Side-chain swaps in a minibinder against bacterial thioredoxin

A leucine on a surface loop was the most distinctive residue of this site on thioredoxin, a small bacterial redox protein. The starting design, an 81-residue minibinder, surrounded its side chain and hydrogen-bonded to its backbone. Every structure and every effect on binding described here was computed from models of the interface, not measured.

Target sequence: MMSTFIETEDTKFAENIKKDTGLALVLFKSEWCPSCKRLWPVAEKISNDYKNKVNFFWTDASKNLKIATEYGVLAIPTLILFKGGIEKARNIGYLTENDLRAFIDKNA

Starting binder: QNYEFKSAKDAIDYLLKLIKLKAESLFGLDAIYFAAKEGKEEYVEKLVRAIKKQYGKELDEEGIKALEIIYDAALEEIKNQ

Backbone model:
């Protein structure tokens, strides 16, 4: 029952994605978003599988307009992978479990 | 669920038709609405620019005009606060 996803927000985001030399995967979502609801159990499972390789964060884009605006998040769900605080890749929309694994593995 | 300015409804509907084929929701328009309600003019400007940058290939001349109508509605909202 340990969740590896940590909520991030406008004030903590820069520190969260720059922490250490590790990878950070950030899920931009909202509470009323059908594709986000379908993606969440997939993302949560993957976060547990990758907890020693990737730091997982989520944020409610509608409540965190500063970071959503700064990174040009115009659709949800959006996943952005950061390495050392620098955006490496992003995916817009729903991903299957296999596609999410591939997204992480390709860009890690 | 669409958050929208009543004065820009037709423009929003037009843009949603142009862009919707690629996403279930264009959160960027909702974000413009939220930013305007919070008085964040600089966010409105950045979001409009982001839409032009990321979806410029999908926007025809009328799509650009529609986005300008939405931008103007957002600025008017901020001005009336």
């Amino acid at each position: 029952m340990m969740s590896t996803f940590i909520e991030t927000e406008d004030t903590k985001f820069a520190e969260n994605i720059k922490k250490d030399t590790g990878l950070a995967l950030v899920l931009f979502k909202s509470e009323w978003c059908p594709s986000c609801k379908r993606l969440w159990p997939v993302a949560e499972k993957i976060s547990n599988d990758y907890k020693n390789k990737v730091n997982f964060f989520w944020t409610d884009a509608s409540k965190n307009l500063k970071i959503a605006t700064e990174y040009g998040v115009l659709a949800i769900p959006t996943l952005i992978l950061f390495k050392g605080g620098i955006e490496k890749a992003r995916n817009i929309g729903y991903l299957t479990e296999n596609d999410l694994r591939a997204f992480i593995d390709k860009n890690a | 669920q669409n958050y929208e300015f009543k004065s820009a409804k037709d423009a929003i509907d037009y843009l949603l038709k142009l862009i919707k084929l690629k996403a279930e929701s264009l959160f960027g328009l909702d974000a413009i609405y939220f930013a305007a309600k919070e008085g964040k003019e600089e966010y409105v400007e950045k979001l409009v620019r982001a839409i032009k940058k990321q979806y410029g290939k999908e926007l025809d001349e009328e799509g650009i005009k529609a986005l300008e109508i939405i931008y103007d509605a957002a600025l008017e909202e901020i001005k009336n606060q």

That leucine was the target's Leu74. The binder met it with helices 2 and 3, which also covered the target helix bearing Ser62, Leu65 and Thr69, while a binder loop reached toward the target's Ser35. Each mutant was compared with the parent sequence, meaning the best design so far. All swaps were in the binder.

Carrying Leu47→Met, the modelled complex appeared less stable than the parent. Leu47, in helix 3, had packed against the target's Thr69, and the mutant could not be placed on the target with confidence. A flexible, unbranched methionine may have filled that space less well than leucine.

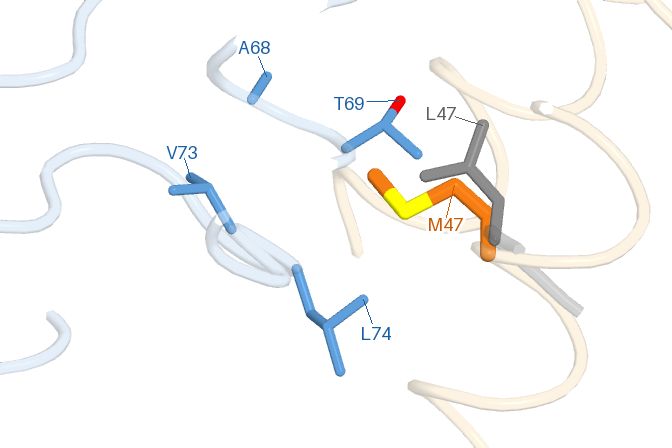
Leu47→Met near the target's Ala68, Thr69, Val73 and Leu74, with the old side chain gray, the new one orange and target residues blue. These views use one predicted model apiece and draw its polar contacts as dashes; the text counts only contacts that most of the models share.

Relative to the parent, Ile51→Val with Gln54→Asn made the predicted interaction much weaker. Both helix 3 residues had rested on the target's Leu74, and Gln54 had also hydrogen-bonded to the target backbone at Gly72. No reliable binding mode emerged. Each swap removed one carbon, so either side chain might have fallen short of its partner.

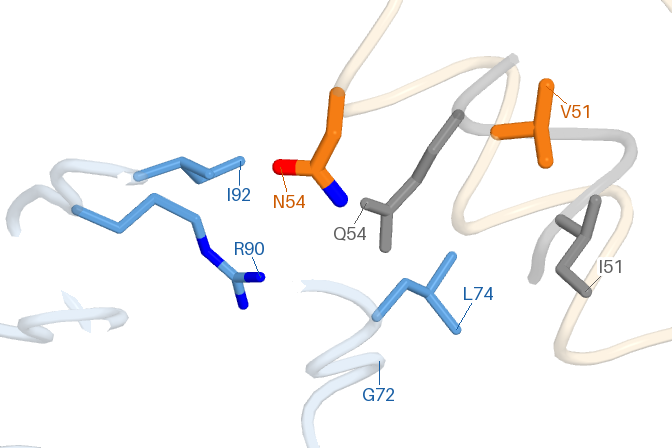
Ile51→Val and Gln54→Asn, overlaid on the earlier pose, with the target's Gly72, Leu74, Arg90 and Ile92.

Under Glu38→Val and Tyr55→Leu, the interface was predicted to become far weaker. Glu38 in helix 2 had only grazed the target's Leu65, whereas Tyr55 in helix 3 had lain against its Leu74. The mutant's position was uncertain. Losing the broad aromatic face was a plausible cause, although valine's poor fit to helices could also have mattered.

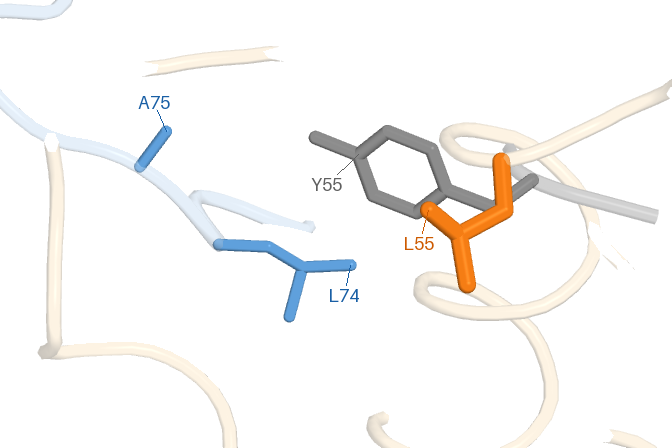
Tyr55→Leu beside the target's Leu74 and Ala75.

Leu47→Val with Ala50→Val likely made a looser binder than the parent. These helix 3 positions had covered the target's Thr69 and Leu74, respectively, and the new contacts could not be read reliably. Two β-branched residues a turn apart may have strained the helix, besides shortening one side chain and enlarging the other.

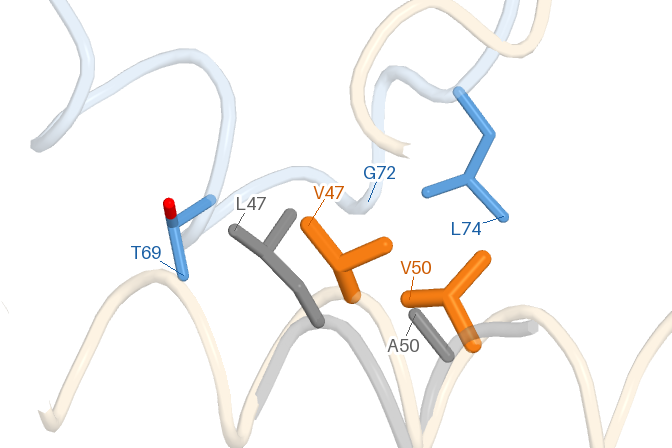
Leu47→Val and Ala50→Val, overlaid on the earlier pose, with the target's Thr69, Gly72 and Leu74.

With Tyr55→Trp present, the binder's hold was expected to stay about the same. Tryptophan lay against the target's Leu74 just as tyrosine had, suggesting that either aromatic ring could cover the leucine. The parent sequence kept Tyr55.

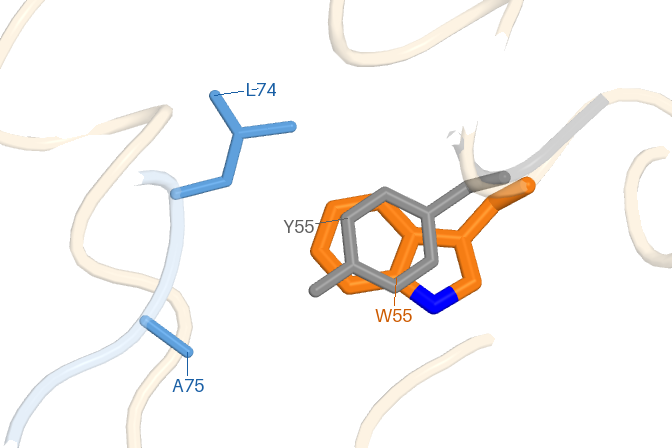
Tyr55→Trp beside the target's Leu74 and Ala75.

Binding was evaluated for Ser25→Leu with Ala35→Glu, which hurt it badly in the prediction. Ser25, in the loop before helix 2, had brushed the target's Leu74, Ala75 and Ile76, and Ala35, in helix 2, had brushed its Leu65. The mutant found no convincing placement. Crowding in the loop or a charge beside the leucine could have been responsible.

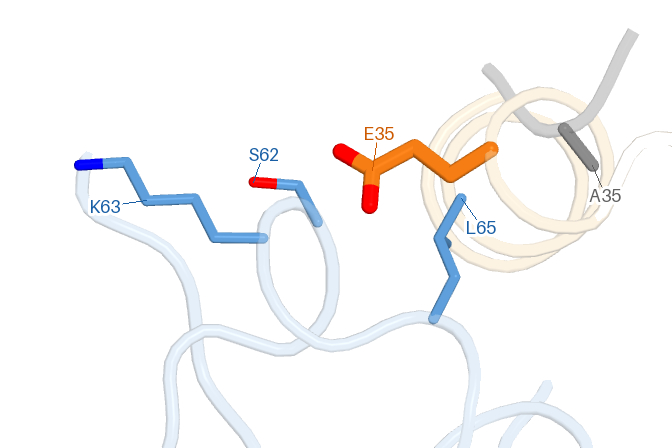
Ala35→Glu, overlaid on the earlier pose, with the target's Ser62, Lys63 and Leu65.

Carrying Glu24→Ala and Gly28→Tyr, the modelled complex appeared less stable than the parent. Glu24 in the loop had hydrogen-bonded to the target's Ser35 and formed a salt bridge with its Arg38. Gly28 in helix 2 had made a backbone hydrogen bond with the target's Leu74. The resulting pose was too doubtful to show which swap mattered.

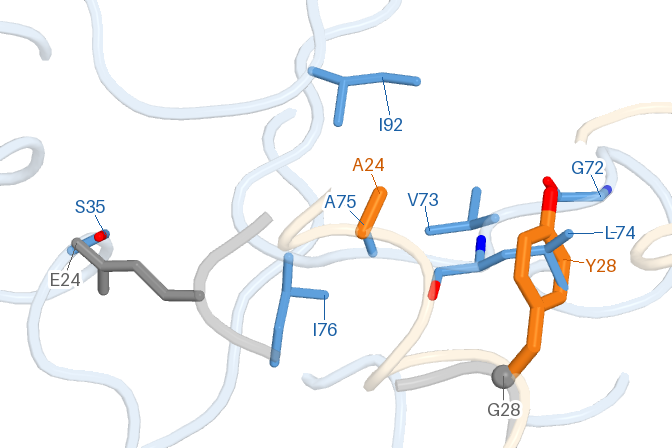
Glu24→Ala and Gly28→Tyr, overlaid on the earlier pose, with target residues including Ser35, Leu74 and Ile76.

Relative to the parent, Glu24→Ala alone made the predicted interaction much stronger. Alanine gave up the salt bridge and the hydrogen bonds, and sat lightly among the target's Ser35, Ala75, Ile76, Pro77, Ile92 and Gly93. Its neighbour Ala23 gained a hydrogen bond to the target's Ser35 through the backbone, and both packed on and paired backbones with the target's Tyr94. A small side chain apparently let the loop settle closer. The comparison also implicated Tyr28 in the previous mutant, perhaps because a ring obstructed the backbone approach that glycine allowed. This mutant became the parent sequence.

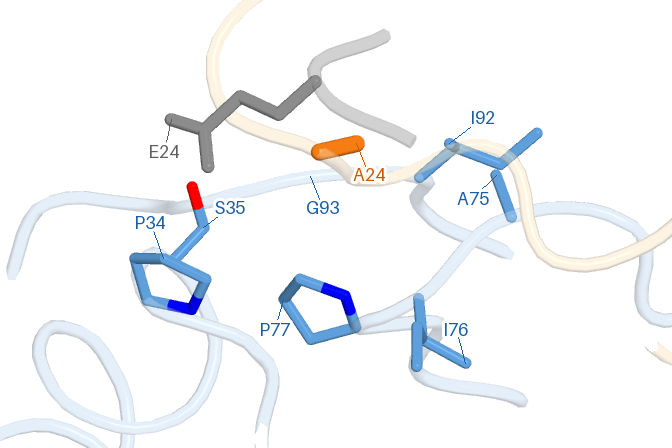
Glu24→Ala among the target's Pro34, Ser35, Ala75, Ile76, Pro77, Ile92 and Gly93.

Under Ala23→Leu and Ala24→Pro, the interface was predicted to become far weaker. Neither loop position kept a steady target contact. The binder's Ser25, which in the new parent packed on the target's Trp32 and paired backbones with its Ile76, lost both interactions, although Phe27 gained packing on the target's Leu74. Proline's constrained backbone or leucine's bulk may have displaced the loop.

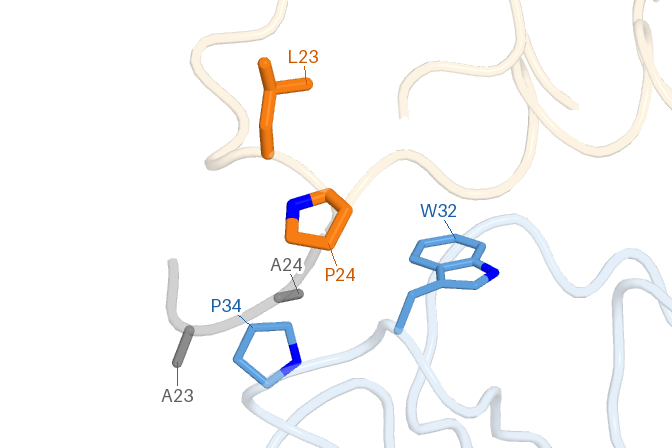
Ala23→Leu and Ala24→Pro near the target's Trp32 and Pro34, with the earlier binder overlaid on the new pose.

Ser25→Phe with Ala35→Met likely made a much looser binder than the parent. Ser25 had held the loop against the target's Trp32 and Ile76, while Ala35 had only skimmed its Leu65. No dependable pose remained. This second enlargement of the same pair suggested that at least one of the two positions lacked room.

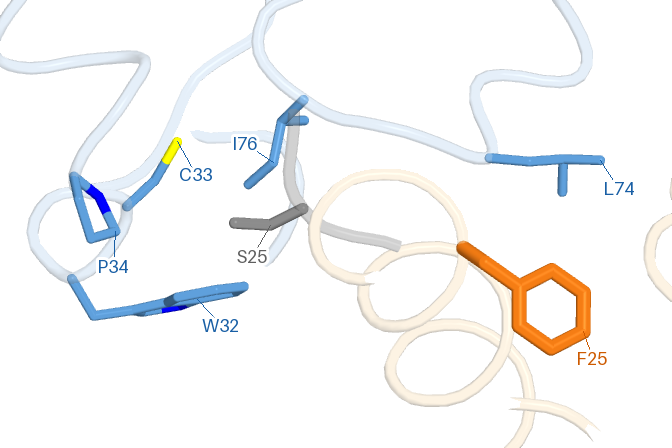
Ser25→Phe, overlaid on the earlier pose, with the target's Trp32, Cys33, Pro34, Leu74 and Ile76.

With Phe27→Asp present, the binder's hold was expected to loosen greatly. Phe27 in helix 2 had packed against the target's Ala61, Ser62, Ala75 and Ile76 and made a backbone hydrogen bond with its Leu74. The mutant had no trustworthy placement. Aspartate probably left this largely nonpolar hollow unfilled and brought in a charge that was costly to bury.

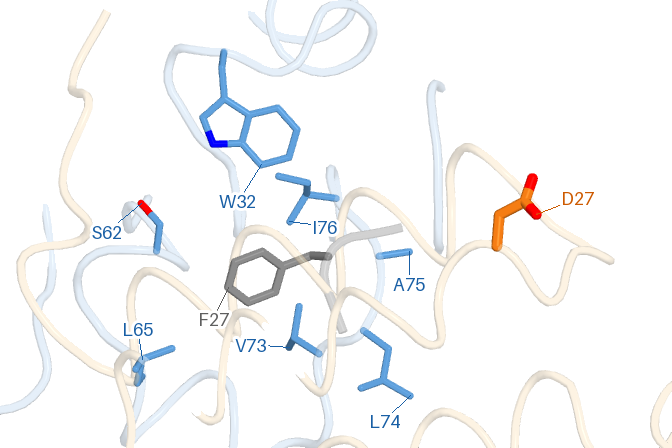
Phe27→Asp, overlaid on the earlier pose, with target residues including Trp32, Ser62, Leu74, Ala75 and Ile76.

Binding was evaluated for Ala24→Met, which hurt it badly in the prediction. Methionine pressed on the target's Ala75, Ile92 and Gly93, which alanine had merely brushed, and Ser25 gained packing on the target's Ile76. However, Ala23 lost its packing and backbone bond with the target's Tyr94. The longer side chain seemed to prop that end of the loop away.

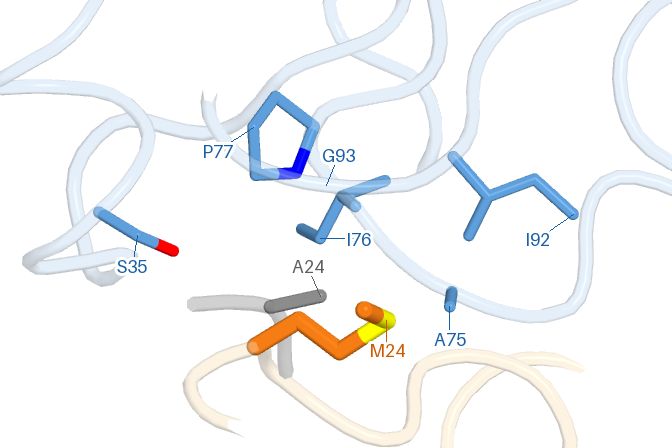
Ala24→Met among the target's Ser35, Ala75, Ile76, Pro77, Ile92 and Gly93.

Carrying Gln54→Glu, the modelled complex appeared far less stable than the parent. Gln54 had rested on the target's Leu74 and hydrogen-bonded to its Gly72 backbone, and the mutant could not be positioned reliably. Glutamate has nearly the same shape but no amide hydrogen to donate, so it probably could not satisfy a backbone carbonyl.

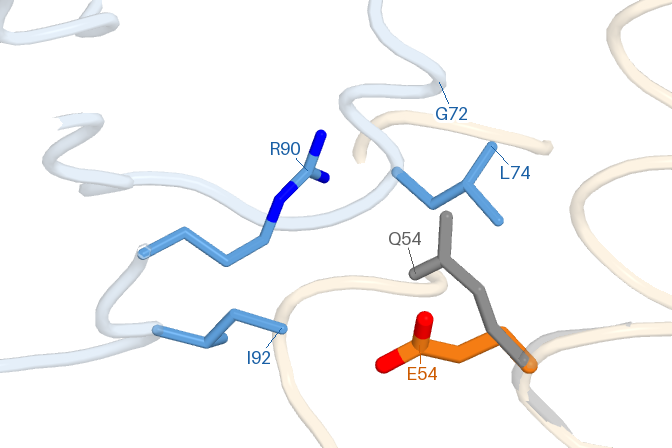
Gln54→Glu, overlaid on the earlier pose, with the target's Gly72, Leu74, Arg90 and Ile92.

Relative to the parent, Gln1→Leu made the predicted interaction weaker. Gln1, at the binder's N-terminus, had lain against the target's Trp32. Leucine made no lasting contact, and the binder's Asp30 packed on the tryptophan instead. That exchange did not clearly explain the decline.

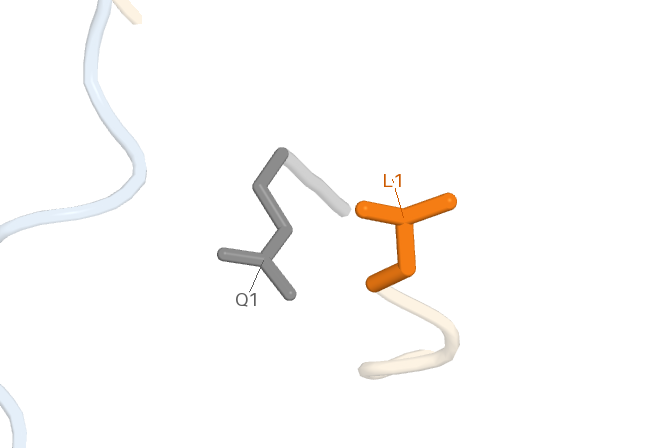
Gln1→Leu, with the earlier binder overlaid on the new pose and no target residue close enough to be drawn.

Under Leu21→Asp and Glu38→Met, the interface was predicted to become far weaker. The loop residue Leu21 had grazed the target's Ala75, which aspartate no longer did, while Met38 brushed the target's Leu65 as glutamate had. Elsewhere, Ala23, Ser25 and Gln54 lost contacts with the target's Tyr94, Trp32 and Gly72, respectively. Such scattered losses suggested a shift in the binder's seating, attributable to neither swap alone.

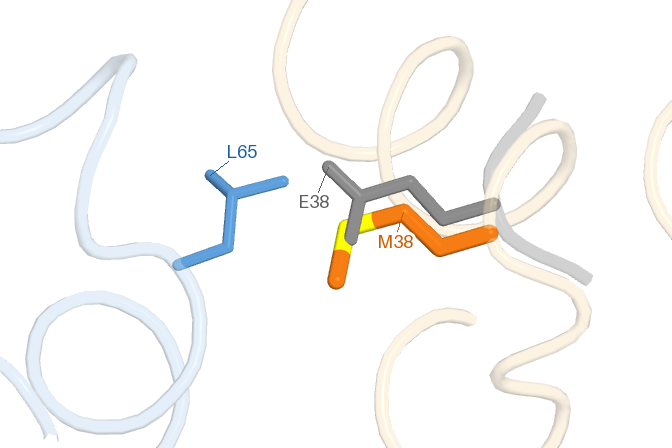
Glu38→Met beside the target's Leu65.

Ala23→Asp with Ala31→Phe likely made a much looser binder than the parent. Asp23 kept the loop's contacts with the target's Ser35 and Tyr94 and added a salt bridge to its Arg38. In helix 2, where Ala31 had only skimmed the target's Leu65, Phe31 packed on that residue and on Ala61 and Ser62. Leu26 gained contact with the target's Leu74, but Phe27 lost the target's Ala61 and Ser62, and Ser25 lost its Trp32. The new ring may have competed with Phe27, though aspartate's share was unknown.

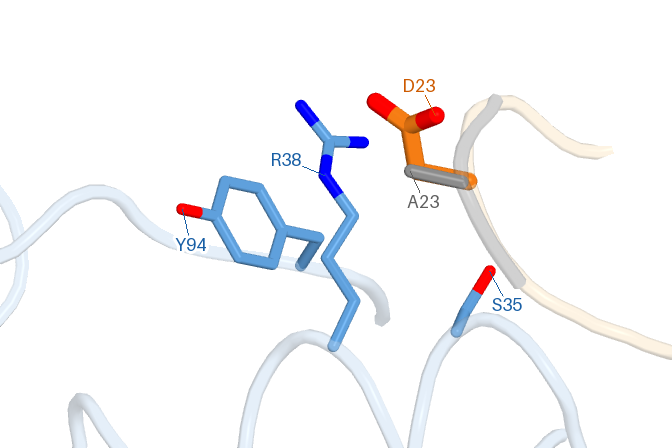
Ala23→Asp with the target's Ser35, Arg38 and Tyr94.

With Ile12→Val and Ala23→Asn present, the binder's hold was expected to tighten. Position 12, in helix 1, had no steady target contact before or after. Asn23 preserved the contacts with the target's Ser35 and Tyr94 and added a hydrogen bond to its Arg38. That bond was a plausible contributor, but an indirect effect of Val12 could not be excluded. Both swaps entered the parent sequence.

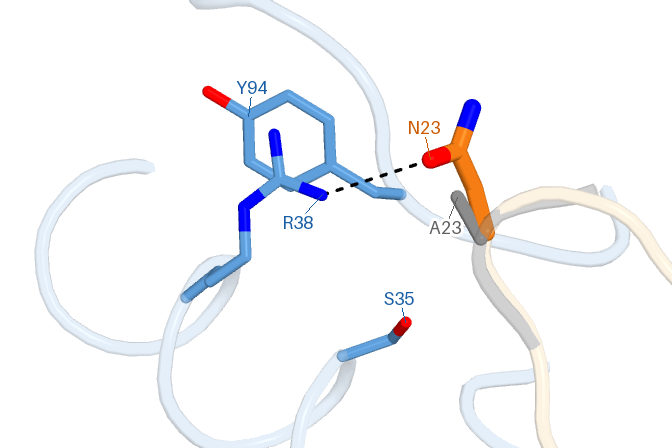
Ala23→Asn with the target's Ser35, Arg38 and Tyr94.

Binding was evaluated for Asn2→Val with Ala24→Thr, which hurt it badly in the prediction. Near the N-terminus, Val2 packed on the target's Trp32, which asparagine had just touched. Thr24 pressed on the target's Ile92 and Gly93, while Gln54 lost its bond to the target's Gly72. Even threonine may have been too bulky at position 24, although it was not tested alone.

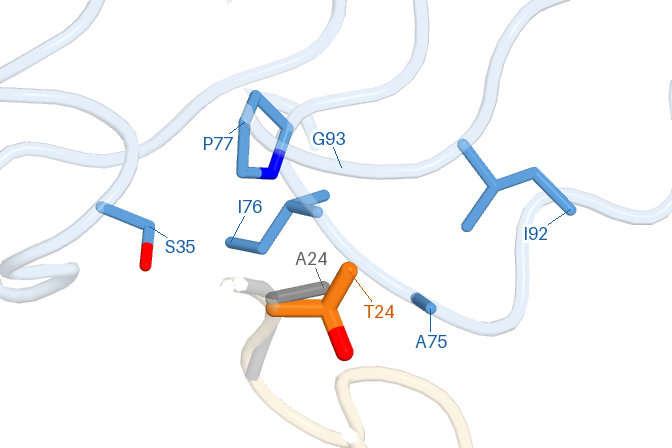
Ala24→Thr among the target's Ser35, Ala75, Ile76, Pro77, Ile92 and Gly93.

Carrying Ala24→Arg, the modelled complex appeared far less stable than the parent. In place of alanine's light contacts, Arg24 packed on the target's Ala75 and Ile92 and made a hydrogen bond to its Ser35 through the backbone. A long, charged side chain probably fitted this tight, mostly nonpolar spot poorly.

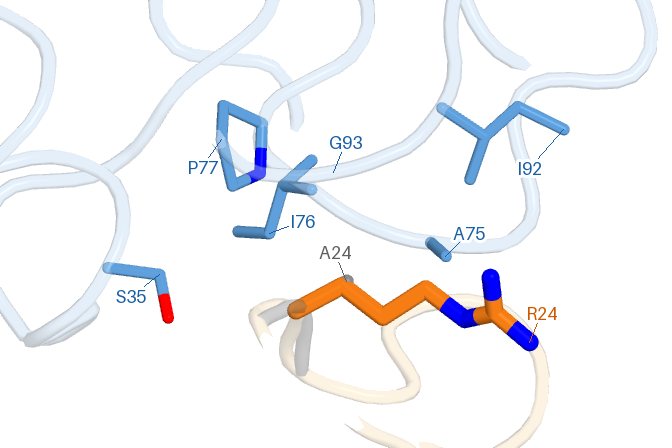
Ala24→Arg among the target's Ser35, Ala75, Ile76, Pro77, Ile92 and Gly93.

The best design overall combined Glu24→Ala, Ile12→Val and Ala23→Asn. Its interface was modelled with confidence, and it was predicted to bind far better than the starting design.

Final binder: QNYEFKSAKDAVDYLLKLIKLKNASLFGLDAIYFAAKEGKEEYVEKLVRAIKKQYGKELDEEGIKALEIIYDAALEEIKNQ

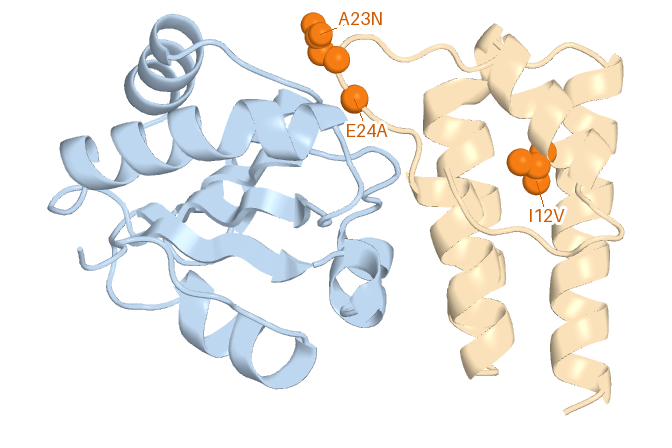
The whole final complex, with the target pale blue, the binder pale orange and the side chains that differ from the start as orange spheres.

The predictions favored a binder that enclosed the target's Leu74 and lay close to the nearby backbone. Ala50, Ile51, Gln54 and an aromatic residue at 55 covered that leucine, with Gln54 offering a neutral amide to the target's Gly72. Phe27 filled the hollow by the target's Ala61 and Ile76, and both it and Gly28 bonded to the Leu74 backbone. Phe34, Tyr43, Lys46 and Leu47 covered the target helix from Ser62 to Thr69, with leucine preferred over methionine at 47.

In the binder loop, the predictions favored alanine at 24, flanked by Ser25 against the target's Trp32 and Ile76 and by Asn23, selected together with Val12, against its Ser35, Arg38 and Tyr94. They disfavored larger residues at 24, a ring at 28 and acidic side chains at 27 or 54. Mutants with added bulk at 25, 31 or 35 also fared poorly, though only as paired swaps. Extra packing or a salt bridge was not favored when it came at the cost of the loop's close fit to the target.